# Point mutations in a 76-residue minibinder against pseudoazurin

The target is pseudoazurin from Vibrio; the sequence used may be one domain of it.

Target sequence: MKKYLLLVSLLLQSTSLIAQEHKIKMLDFGKDGGMVFEPGFIAAEPGDKITFIPTTSGHFVRSSLVPNGATEWLSTMDEEYSITVEKEGVYVYYCPPHLSMAMLGVIQVGKASGKIQVTEKMKSFNRRQIMNKQRIWSYLEQVEWTEK

Starting binder: EISLKRLVLIIDDDDDSERIRIIALAVYRQIQELIENEEFTEEDLREFLRDQNEEFKDEGIVFIIKDGELRVRKIQ

The predicted pose of the binder on its target:
């Protein structure tokens, strides 16, 4: 009895040590309205895999912001696109033909710092959005910022 | 001056027409949505196209307004 409880506990802990895959759908319409990545915010850990699923056509992925030292993203239209996130911080990405409708998302990888700098950069990015201009702020509010 | 109510899309000849057509249709549909969902002026269209031309310059295409039409063509 106690041995099996320890084994179950160890298995549950070992799942937290394995890199996870996060799937993000590219949709003409979803929970947050028109032209969305769903979910629009995710929290990930270094070593996790992010996979963009072209659920409806006409979408691809480009990074707007990546942490220092991270590789910028650019996928092909309607491609199932995967990346491994290694650098800690905030990633912001979008669908280029649909940016004015705020087809965008936010990923926090591990610890996130530099809230003021990220916010200032995203004000410039937000000027390129005509509809749903609050969407990026609603996703950025979900980031847990570190005081370092 | 252009009529936003009658704006049509023209895709000029290029060697990668399927990809360019898909991008052009996505951008065109976005313009139609903007016209329907909020007041969208000719000046707004020109600003939007400047933004889109910067966004897609590495794809080798440009959006222009000519003779009251939205045109997409290859740079070269």
């Amino acid at each position: 009895m106690k041995k099996y409880l320890l084994l179950v506990s160890l298995l549950l802990q070992s799942t937290s040590l394995i890199a996870q895959e996060h799937k993000i759908k590219m949709l003409d319409f979803g929970k947050d309205g028109g032209m969305v990545f769903e979910p629009g915010f995710i929290a990930a850990e270094p070593g996790d895999k992010i996979t963009f699923i072209p659920t409806t056509s006409g979408h691809f992925v480009r990074s707007s912001l990546v942490p220092n030292g991270a590789t910028e993203w650019l996928s092909t239209m309607d491609e199932e696109y995967s990346i491994t996130v290694e650098k800690e911080g905030v990633y912001v990405y979008y669908c280029p033909p649909h940016l004015s409708m705020a087809m965008l998302g936010v990923i926090q990888v591990g610890k996130a710092s530099g809230k003021i700098q990220v916010t200032e950069k995203m004000k410039s990015f937000n000027r390129r959005q005509i509809m749903n201009k609050q969407r990026i702020w609603s996703y950025l509010e979900q980031v847990e910022w570190t005081e370092k | 001056e252009i009529s936003l109510k009658r704006l049509v899309l023209i895709i000029d000849d290029d060697d990668d027409s399927e990809r360019i057509r898909i991008i052009a249709l996505a951008v065109y549909r976005q313009i139609q949505e903007l016209i329907e969902n909020e007041e969208f002026t000719e000046e707004d269209l020109r600003e939007f196209l400047r933004d889109q031309n910067e966004e897609f310059k590495d794809e080798g295409i440009v959006f222009i307004i000519k003779d009251g039409e939205l045109r997409v063509r290859k740079i070269q």

Every structure and every verdict on binding below is computed by a model, not measured in a laboratory.

## Round 1: Gln52→Ser

The binder with Gln52→Ser is predicted to underperform the starting sequence, which remains the parent sequence. Residue 52 lies in the binder's second helix. Serine keeps a polar group there but is much shorter than glutamine. The model cannot place either version on the target with confidence, so there are no reliable contacts to explain the drop.

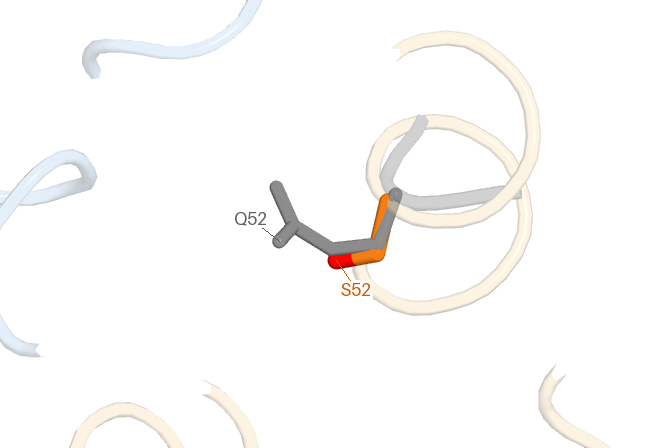
Close-up of binder mutation Gln52→Ser, with the old side chain gray, the new one orange and the old binder laid onto the new pose; no target residue is close enough to be drawn. The close-ups each come from a single predicted structure, whose polar contacts are dashed; the description keeps to bonds found in a majority of the models.

## Round 2: Arg19→Gln

Bottom line on Arg19→Gln: predicted binding is about the same, and the parent sequence is kept. The mutation replaces a long, positively charged side chain in the binder's first helix with a neutral, polar one. Arg19 has no dependable placement, whereas Gln19 is modelled against the target's Met77. That single contact apparently adds too little to shift the prediction.

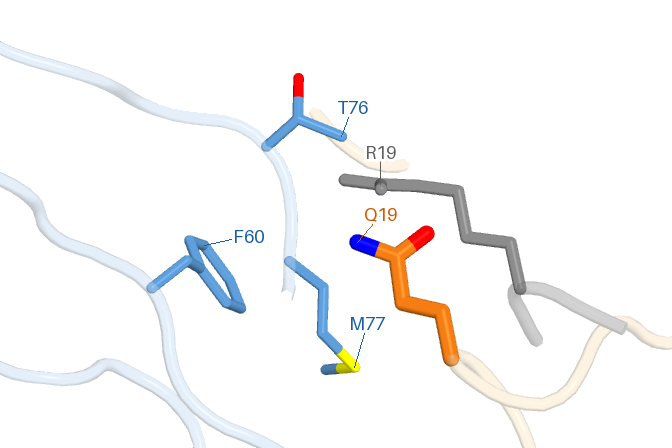
Close-up of binder mutation Arg19→Gln, with target residues Phe60, Thr76 and Met77 drawn.

## Round 3: Ile23→Val/Val27→Phe

In the mutant Ile23→Val/Val27→Phe, binding to the target is predicted to be diminished, and the parent sequence stays. Both positions are in the first helix. One side chain loses a little bulk, while the other goes from a small aliphatic group to a large aromatic ring. No trustworthy placement exists before or after, so the contacts explain nothing, and the two mutations cannot be judged separately.

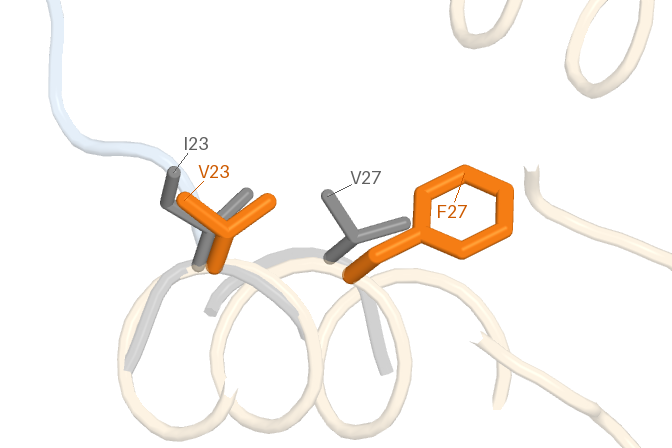
Close-up of binder mutations Ile23→Val and Val27→Phe, with the old binder laid onto the new pose; no target residue is close enough to be drawn.

## Round 4: Asp58→Tyr

Mutation Asp58→Tyr and its computed consequence for complex formation with the target: a loss. The parent sequence is unchanged. At the end of the second helix, a small, negatively charged side chain gives way to a bulky aromatic one. The binder's position on the target is uncertain in both versions, and the cause of the loss stays open.

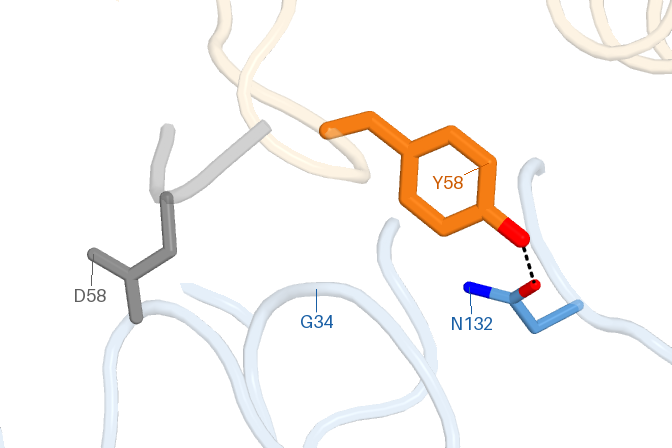
Close-up of binder mutation Asp58→Tyr, with the old binder laid onto the new pose and target residues Gly34 and Asn132 drawn.

## Round 5: Asp51→Pro

There is reason to expect that Asp51→Pro makes binding to the target weaker, and the mutation is not carried forward. Residue 51 is within the second helix. Proline removes the negative charge and fits poorly inside a helix, so a disturbed helix is a plausible cause. The interface itself offers no evidence, since neither version is placed with confidence.

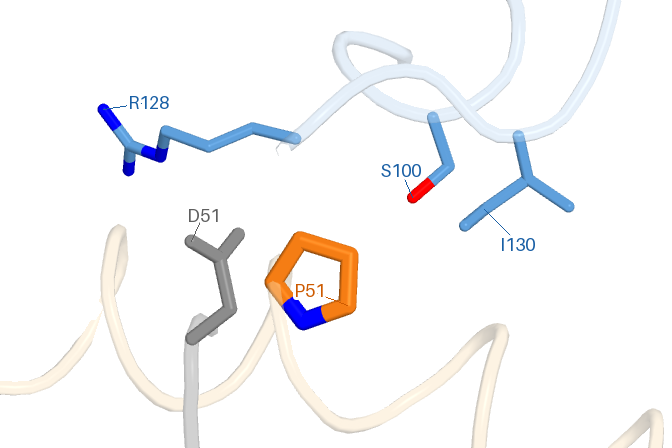
Close-up of binder mutation Asp51→Pro, with target residues Ser100, Arg128 and Ile130 drawn.

## Round 6: Glu55→Lys/Phe56→Val

The binder with Glu55→Lys/Phe56→Val is predicted to underperform the parent sequence, which is retained. These neighbors in the second helix change in different ways: Glu55 reverses its charge, and Phe56 gives up an aromatic ring for a smaller aliphatic group. With no reliable pose on either side of the change, the prediction does not show which mutation matters more.

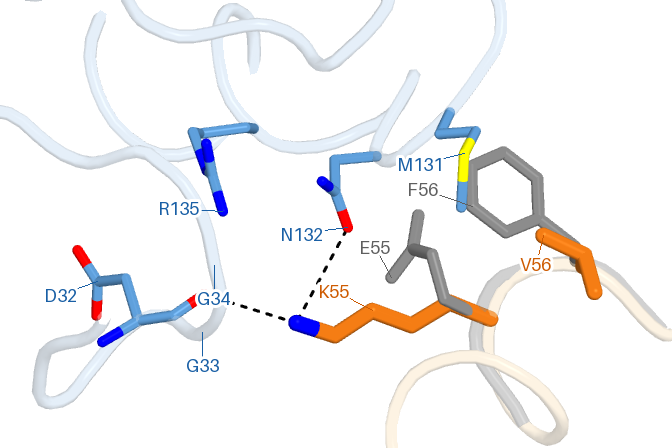
Close-up of binder mutations Glu55→Lys and Phe56→Val, with the old binder laid onto the new pose and target residues Asp32, Gly33, Gly34, Met131, Asn132 and Arg135 drawn.

## Round 7: Ala26→Lys/Asp51→Gln

Bottom line on Ala26→Lys/Asp51→Gln: poorer predicted binding, with the parent sequence left as it is. In the first helix, a tiny, nonpolar side chain becomes long and positively charged; in the second, Asp51 loses its charge but stays polar. Together they make the binder more positive. The model still settles on no dependable pose, so neither mutation can be singled out.

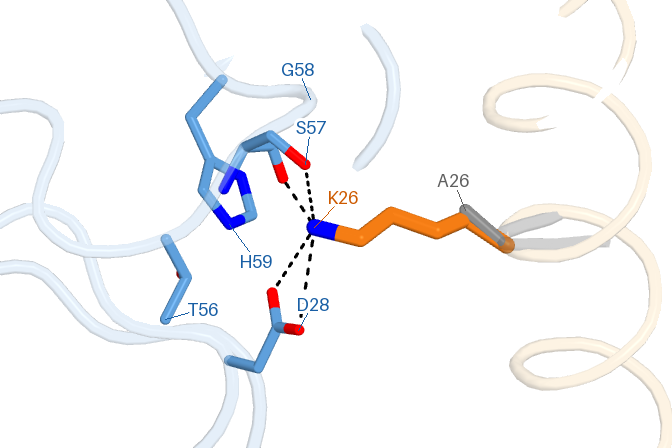
Close-up of binder mutation Ala26→Lys, with the old binder laid onto the new pose and target residues Asp28, Thr56, Ser57, Gly58 and His59 drawn.

## Round 8: Ile22→Arg

In the mutant Ile22→Arg, binding to the target is predicted to be greatly enhanced, and this binder becomes the parent sequence. Residue 22 is in the first helix. As isoleucine it has no confident placement; as arginine it forms a modelled salt bridge with the target's Asp78. The likely reason is charge: arginine can pair with an acidic residue, and isoleucine cannot.

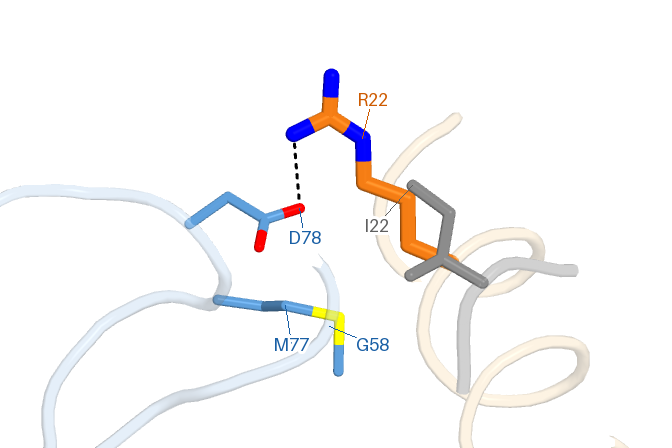
Close-up of binder mutation Ile22→Arg, with target residues Gly58, Met77 and Asp78 drawn.

## Round 9: Glu55→Leu/Phe56→Tyr

Mutations Glu55→Leu/Phe56→Tyr and their computed consequence for complex formation with the target: a large loss. The Arg22 parent is kept. In that parent, Glu55 forms salt bridges with the target's Arg62 and Arg128, hydrogen bonds to Tyr94 and lies against Tyr94 and Pro96; its backbone also hydrogen bonds to Arg62. Phe56 rests on Phe60, Pro96 and Pro97. Leu55 keeps only a contact with Pro97, and Tyr56 has no steady partner. Leucine cannot replace the lost charge pairing, which probably contributes, but the whole pose also shifts and the two effects are not separated.

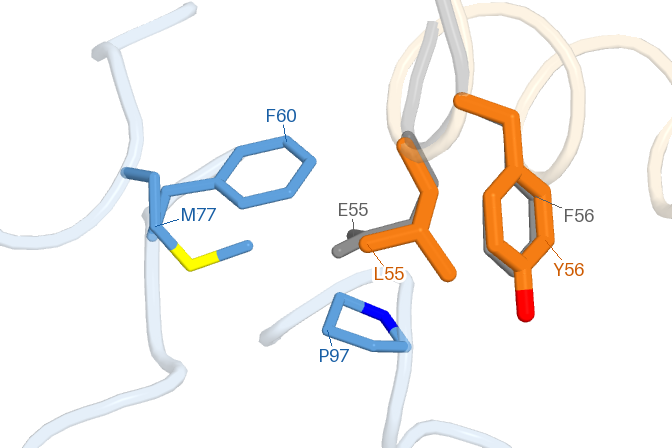
Close-up of binder mutations Glu55→Leu and Phe56→Tyr, with the old binder laid onto the new pose and target residues Phe60, Met77 and Pro97 drawn.

## Round 10: Arg22→His/Ala26→Gln

There is reason to expect that Arg22→His/Ala26→Gln makes binding to the target much weaker, so the parent sequence stands. Before the change, Arg22 pairs with the target's Asp78 and Ala26 touches Pro97. Afterwards, neither residue has a confident placement. Histidine is shorter than arginine and often uncharged, so a weakened pairing with Asp78 is a reasonable suspicion, though Gln26 arrives at the same time.

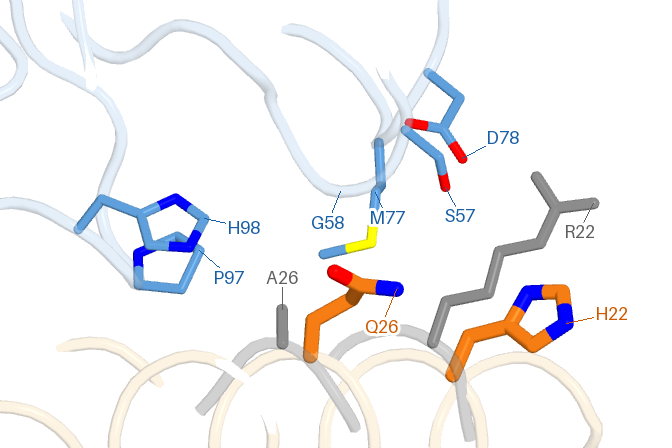
Close-up of binder mutations Arg22→His and Ala26→Gln, with target residues Ser57, Gly58, Met77, Asp78, Pro97 and His98 drawn.

## Round 11: Glu33→Asp/Glu55→Trp

The binder with Glu33→Asp/Glu55→Trp is predicted to underperform the parent sequence by a wide margin, and it is set aside. Glu33, in the first helix, lies against the target's Met101; Glu55 holds the charged and polar contacts with Arg62, Tyr94 and Arg128. Asp33 keeps the charge on a shorter side chain, while Trp55 is large and uncharged. The confident pose disappears. Losing the negative charge at 55 may be the heavier blow, but the pair is not tested apart.

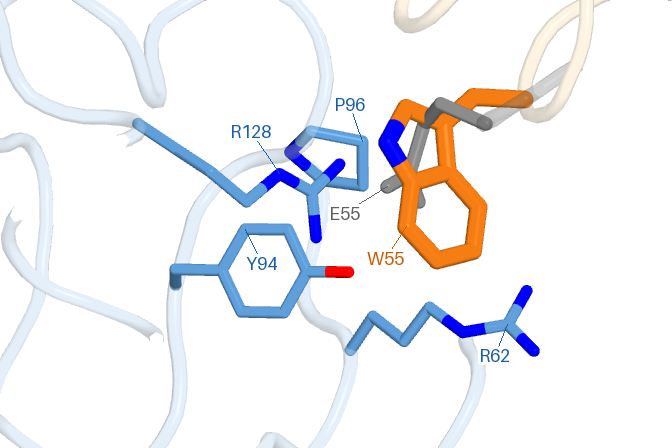
Close-up of binder mutation Glu55→Trp, with target residues Arg62, Tyr94, Pro96 and Arg128 drawn.

## Round 12: Val27→Ile

Bottom line on Val27→Ile: poorer predicted binding, and the parent sequence does not change. Val27, in the first helix, makes only a marginal contact with the target's Pro97. The slightly larger isoleucine packs there more fully, yet the prediction falls. Elsewhere, binder residue Gln52 loses a hydrogen bond to the backbone of Pro96, which may account for part of the drop.

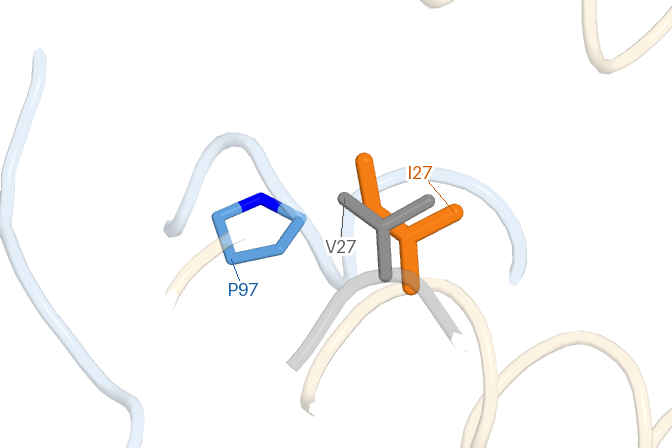
Close-up of binder mutation Val27→Ile, with target residue Pro97 drawn.

## Round 13: Ala26→Gln/Gln30→Val

In the mutant Ala26→Gln/Gln30→Val, binding to the target is predicted to be greatly enhanced, and both mutations enter the parent sequence. Ala26 reaches only Pro97 on the target. Gln26 touches Gly58, Met77, Pro97 and His98, and hydrogen bonds to His98. Gln30 contacts His98 and Met101, while Val30 keeps only Met101, a nonpolar match.

Other binder residues adjust too: Arg22 gains Met77, Phe48 gains Ile130 and Asp51 packs against Arg128, while Leu34 loses Ser100 and Gln52 loses its bond to the Pro96 backbone. The longer, polar Gln26 plausibly helps, but the gain belongs to the pair.

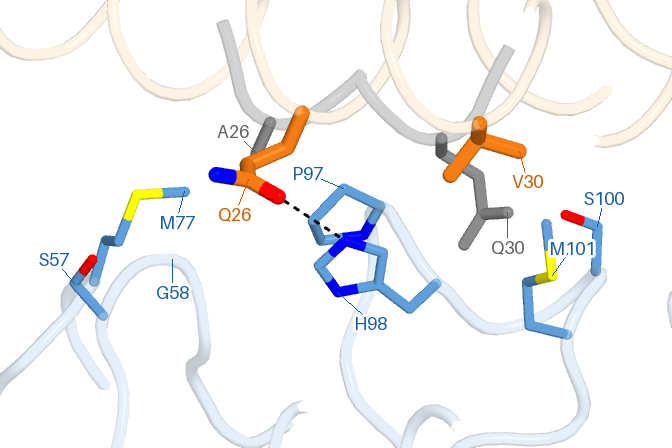
Close-up of binder mutations Ala26→Gln and Gln30→Val, with target residues Ser57, Gly58, Met77, Pro97, His98, Ser100 and Met101 drawn.

## Round 14: Gln26→Leu/Phe56→Tyr

Mutations Gln26→Leu/Phe56→Tyr and their computed consequence for complex formation with the target: a large loss. The parent sequence keeps Gln26 and Phe56. Leu26 still packs on Gly58, Met77 and Pro97 but gives up His98, including the hydrogen bond. Tyr56 retains Pro96 and loses Phe60 and Pro97. Gln52 regains its bond to the Pro96 backbone, which evidently does not compensate. Leucine's inability to hydrogen bond through its side chain may matter, but the share of each mutation is unknown.

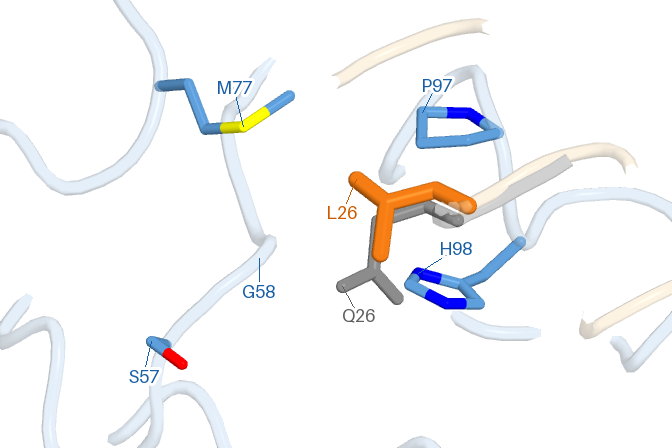
Close-up of binder mutation Gln26→Leu, with target residues Ser57, Gly58, Met77, Pro97 and His98 drawn.

## Round 15: Asp51→Trp

There is reason to expect that Asp51→Trp makes binding to the target much weaker, and the parent sequence is kept. Asp51 forms a salt bridge with the target's Arg128 and packs against it. Trp51 still lies on Arg128 and adds Ile130, but it has no charge to pair with the arginine, which is the likeliest reason for the drop. Phe56 also loses its contact with Phe60.

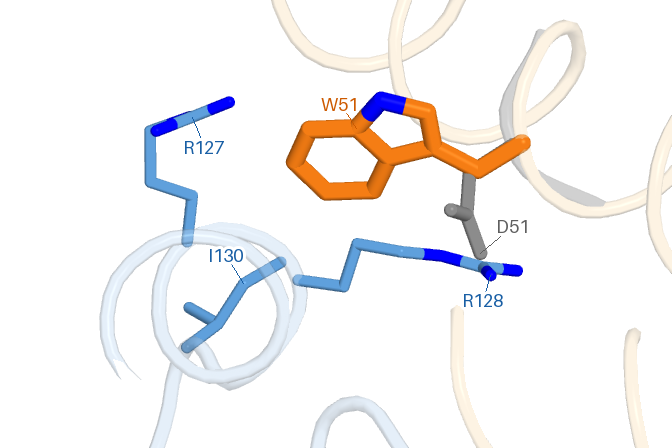
Close-up of binder mutation Asp51→Trp, with target residues Arg127, Arg128 and Ile130 drawn.

## Round 16: Val27→Ile

The binder with Val27→Ile, now tested alongside Gln26 and Val30, is predicted to underperform the parent sequence, which retains Val27. As in the earlier background, isoleucine packs more fully on the target's Pro97 than valine does. This time no other contact is lost, so the contacts do not explain the result.

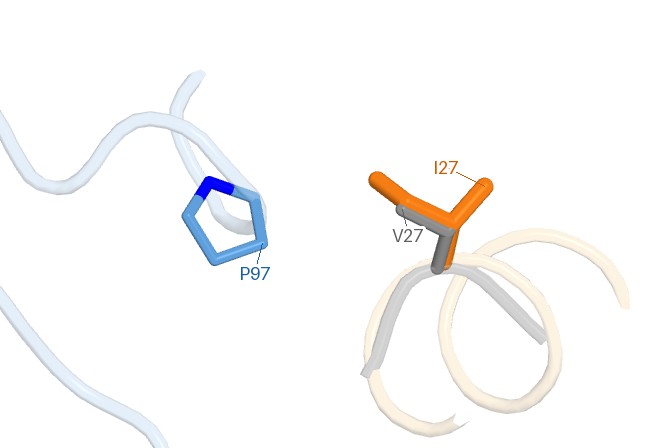
Close-up of binder mutation Val27→Ile in the newer parent, with target residue Pro97 drawn.

## Round 17: Val30→Met/Glu33→Lys

Bottom line on Val30→Met/Glu33→Lys: poorer predicted binding, and neither mutation is adopted. Val30 and Glu33 both lie against the target's Met101. Met30 keeps that contact and adds Met35 and His98; Lys33 keeps it and adds Met35. Gln52 again bonds to the Pro96 backbone. The contact list grows while the prediction drops, so the contacts leave the outcome unexplained.

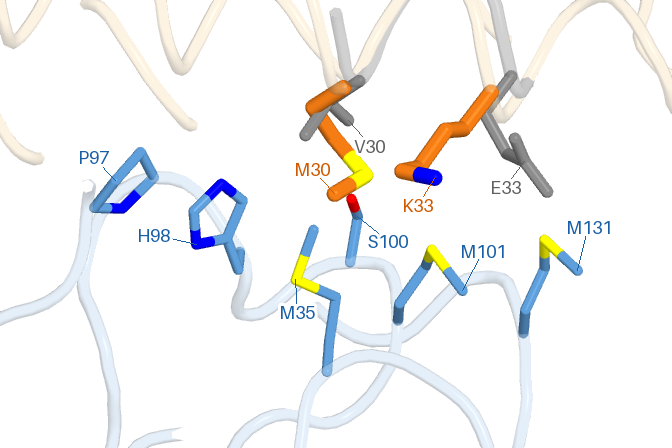
Close-up of binder mutations Val30→Met and Glu33→Lys, with target residues Met35, Pro97, His98, Ser100, Met101 and Met131 drawn.

## Round 18: Val27→Ile/Glu33→Phe

In the mutant Val27→Ile/Glu33→Phe, binding to the target is predicted to be diminished, and the parent sequence remains. Ile27 packs on Pro97, and Phe33 keeps Met101 while adding Met131. In exchange, Phe48 loses Ile130 and Phe56 loses Phe60. The new nonpolar contacts may come at the expense of these older ones.

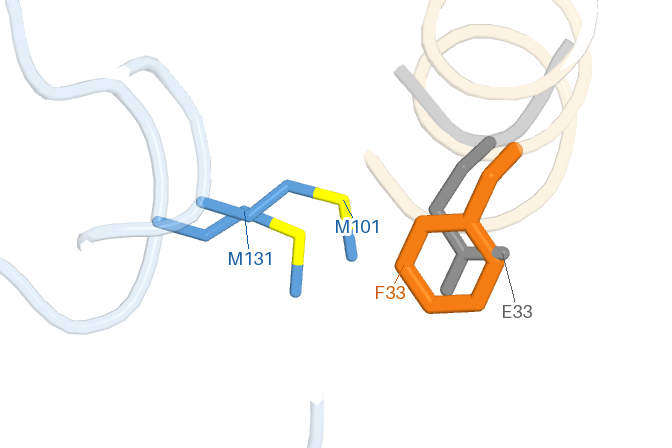
Close-up of binder mutation Glu33→Phe, with target residues Met101 and Met131 drawn.

## Final sequence

The best predicted binder is the round 13 sequence, which carries Ile22→Arg, Ala26→Gln and Gln30→Val. It is predicted to bind far better than the starting sequence, and its modelled pose is confident.

Final binder: EISLKRLVLIIDDDDDSERIRRIALQVYRVIQELIENEEFTEEDLREFLRDQNEEFKDEGIVFIIKDGELRVRKIQ

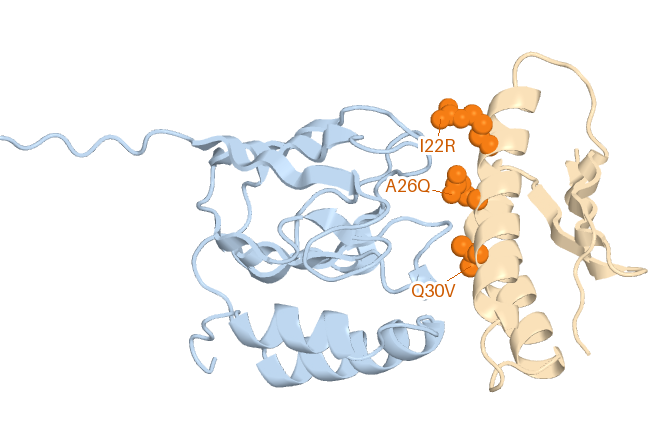
The whole final complex, with the target pale blue, the binder pale orange and the side chains that differ from the start shown as orange spheres.

## What this target wants from a binder

The predictions favor charged side chains opposite the target's own charges. Position 22 wants arginine to meet Asp78: isoleucine gives no confident pose, and histidine fails in company with another mutation. Position 51 wants aspartate facing Arg128; proline and tryptophan each do worse alone, and glutamine does worse in a pair. Position 55 favors glutamate, which serves Arg62, Tyr94 and Arg128. Lysine, leucine and tryptophan all accompany losses there, though never as single mutations.

Around Pro97 and His98, position 26 appears to suit a long, polar glutamine, with the caveat that it succeeds together with Val30 and that its replacements are tested only in pairs. Val27 is best left alone, since isoleucine lowers the prediction in both backgrounds despite fuller packing.

Phe56 covers Phe60, Pro96 and Pro97, and both valine and tyrosine accompany losses there. Toward Met101, the predictions favor Val30 with Glu33, although the contacts do not show why glutamate suits that spot. Leu34, Phe40 and Phe48 complete the nonpolar surface over Ser100, Met101, Ile130 and Met131, but they are never varied.

The main things to avoid are removing a charge that faces Asp78, Arg62 or Arg128, and assuming that a bulkier side chain or a longer list of contacts means stronger predicted binding.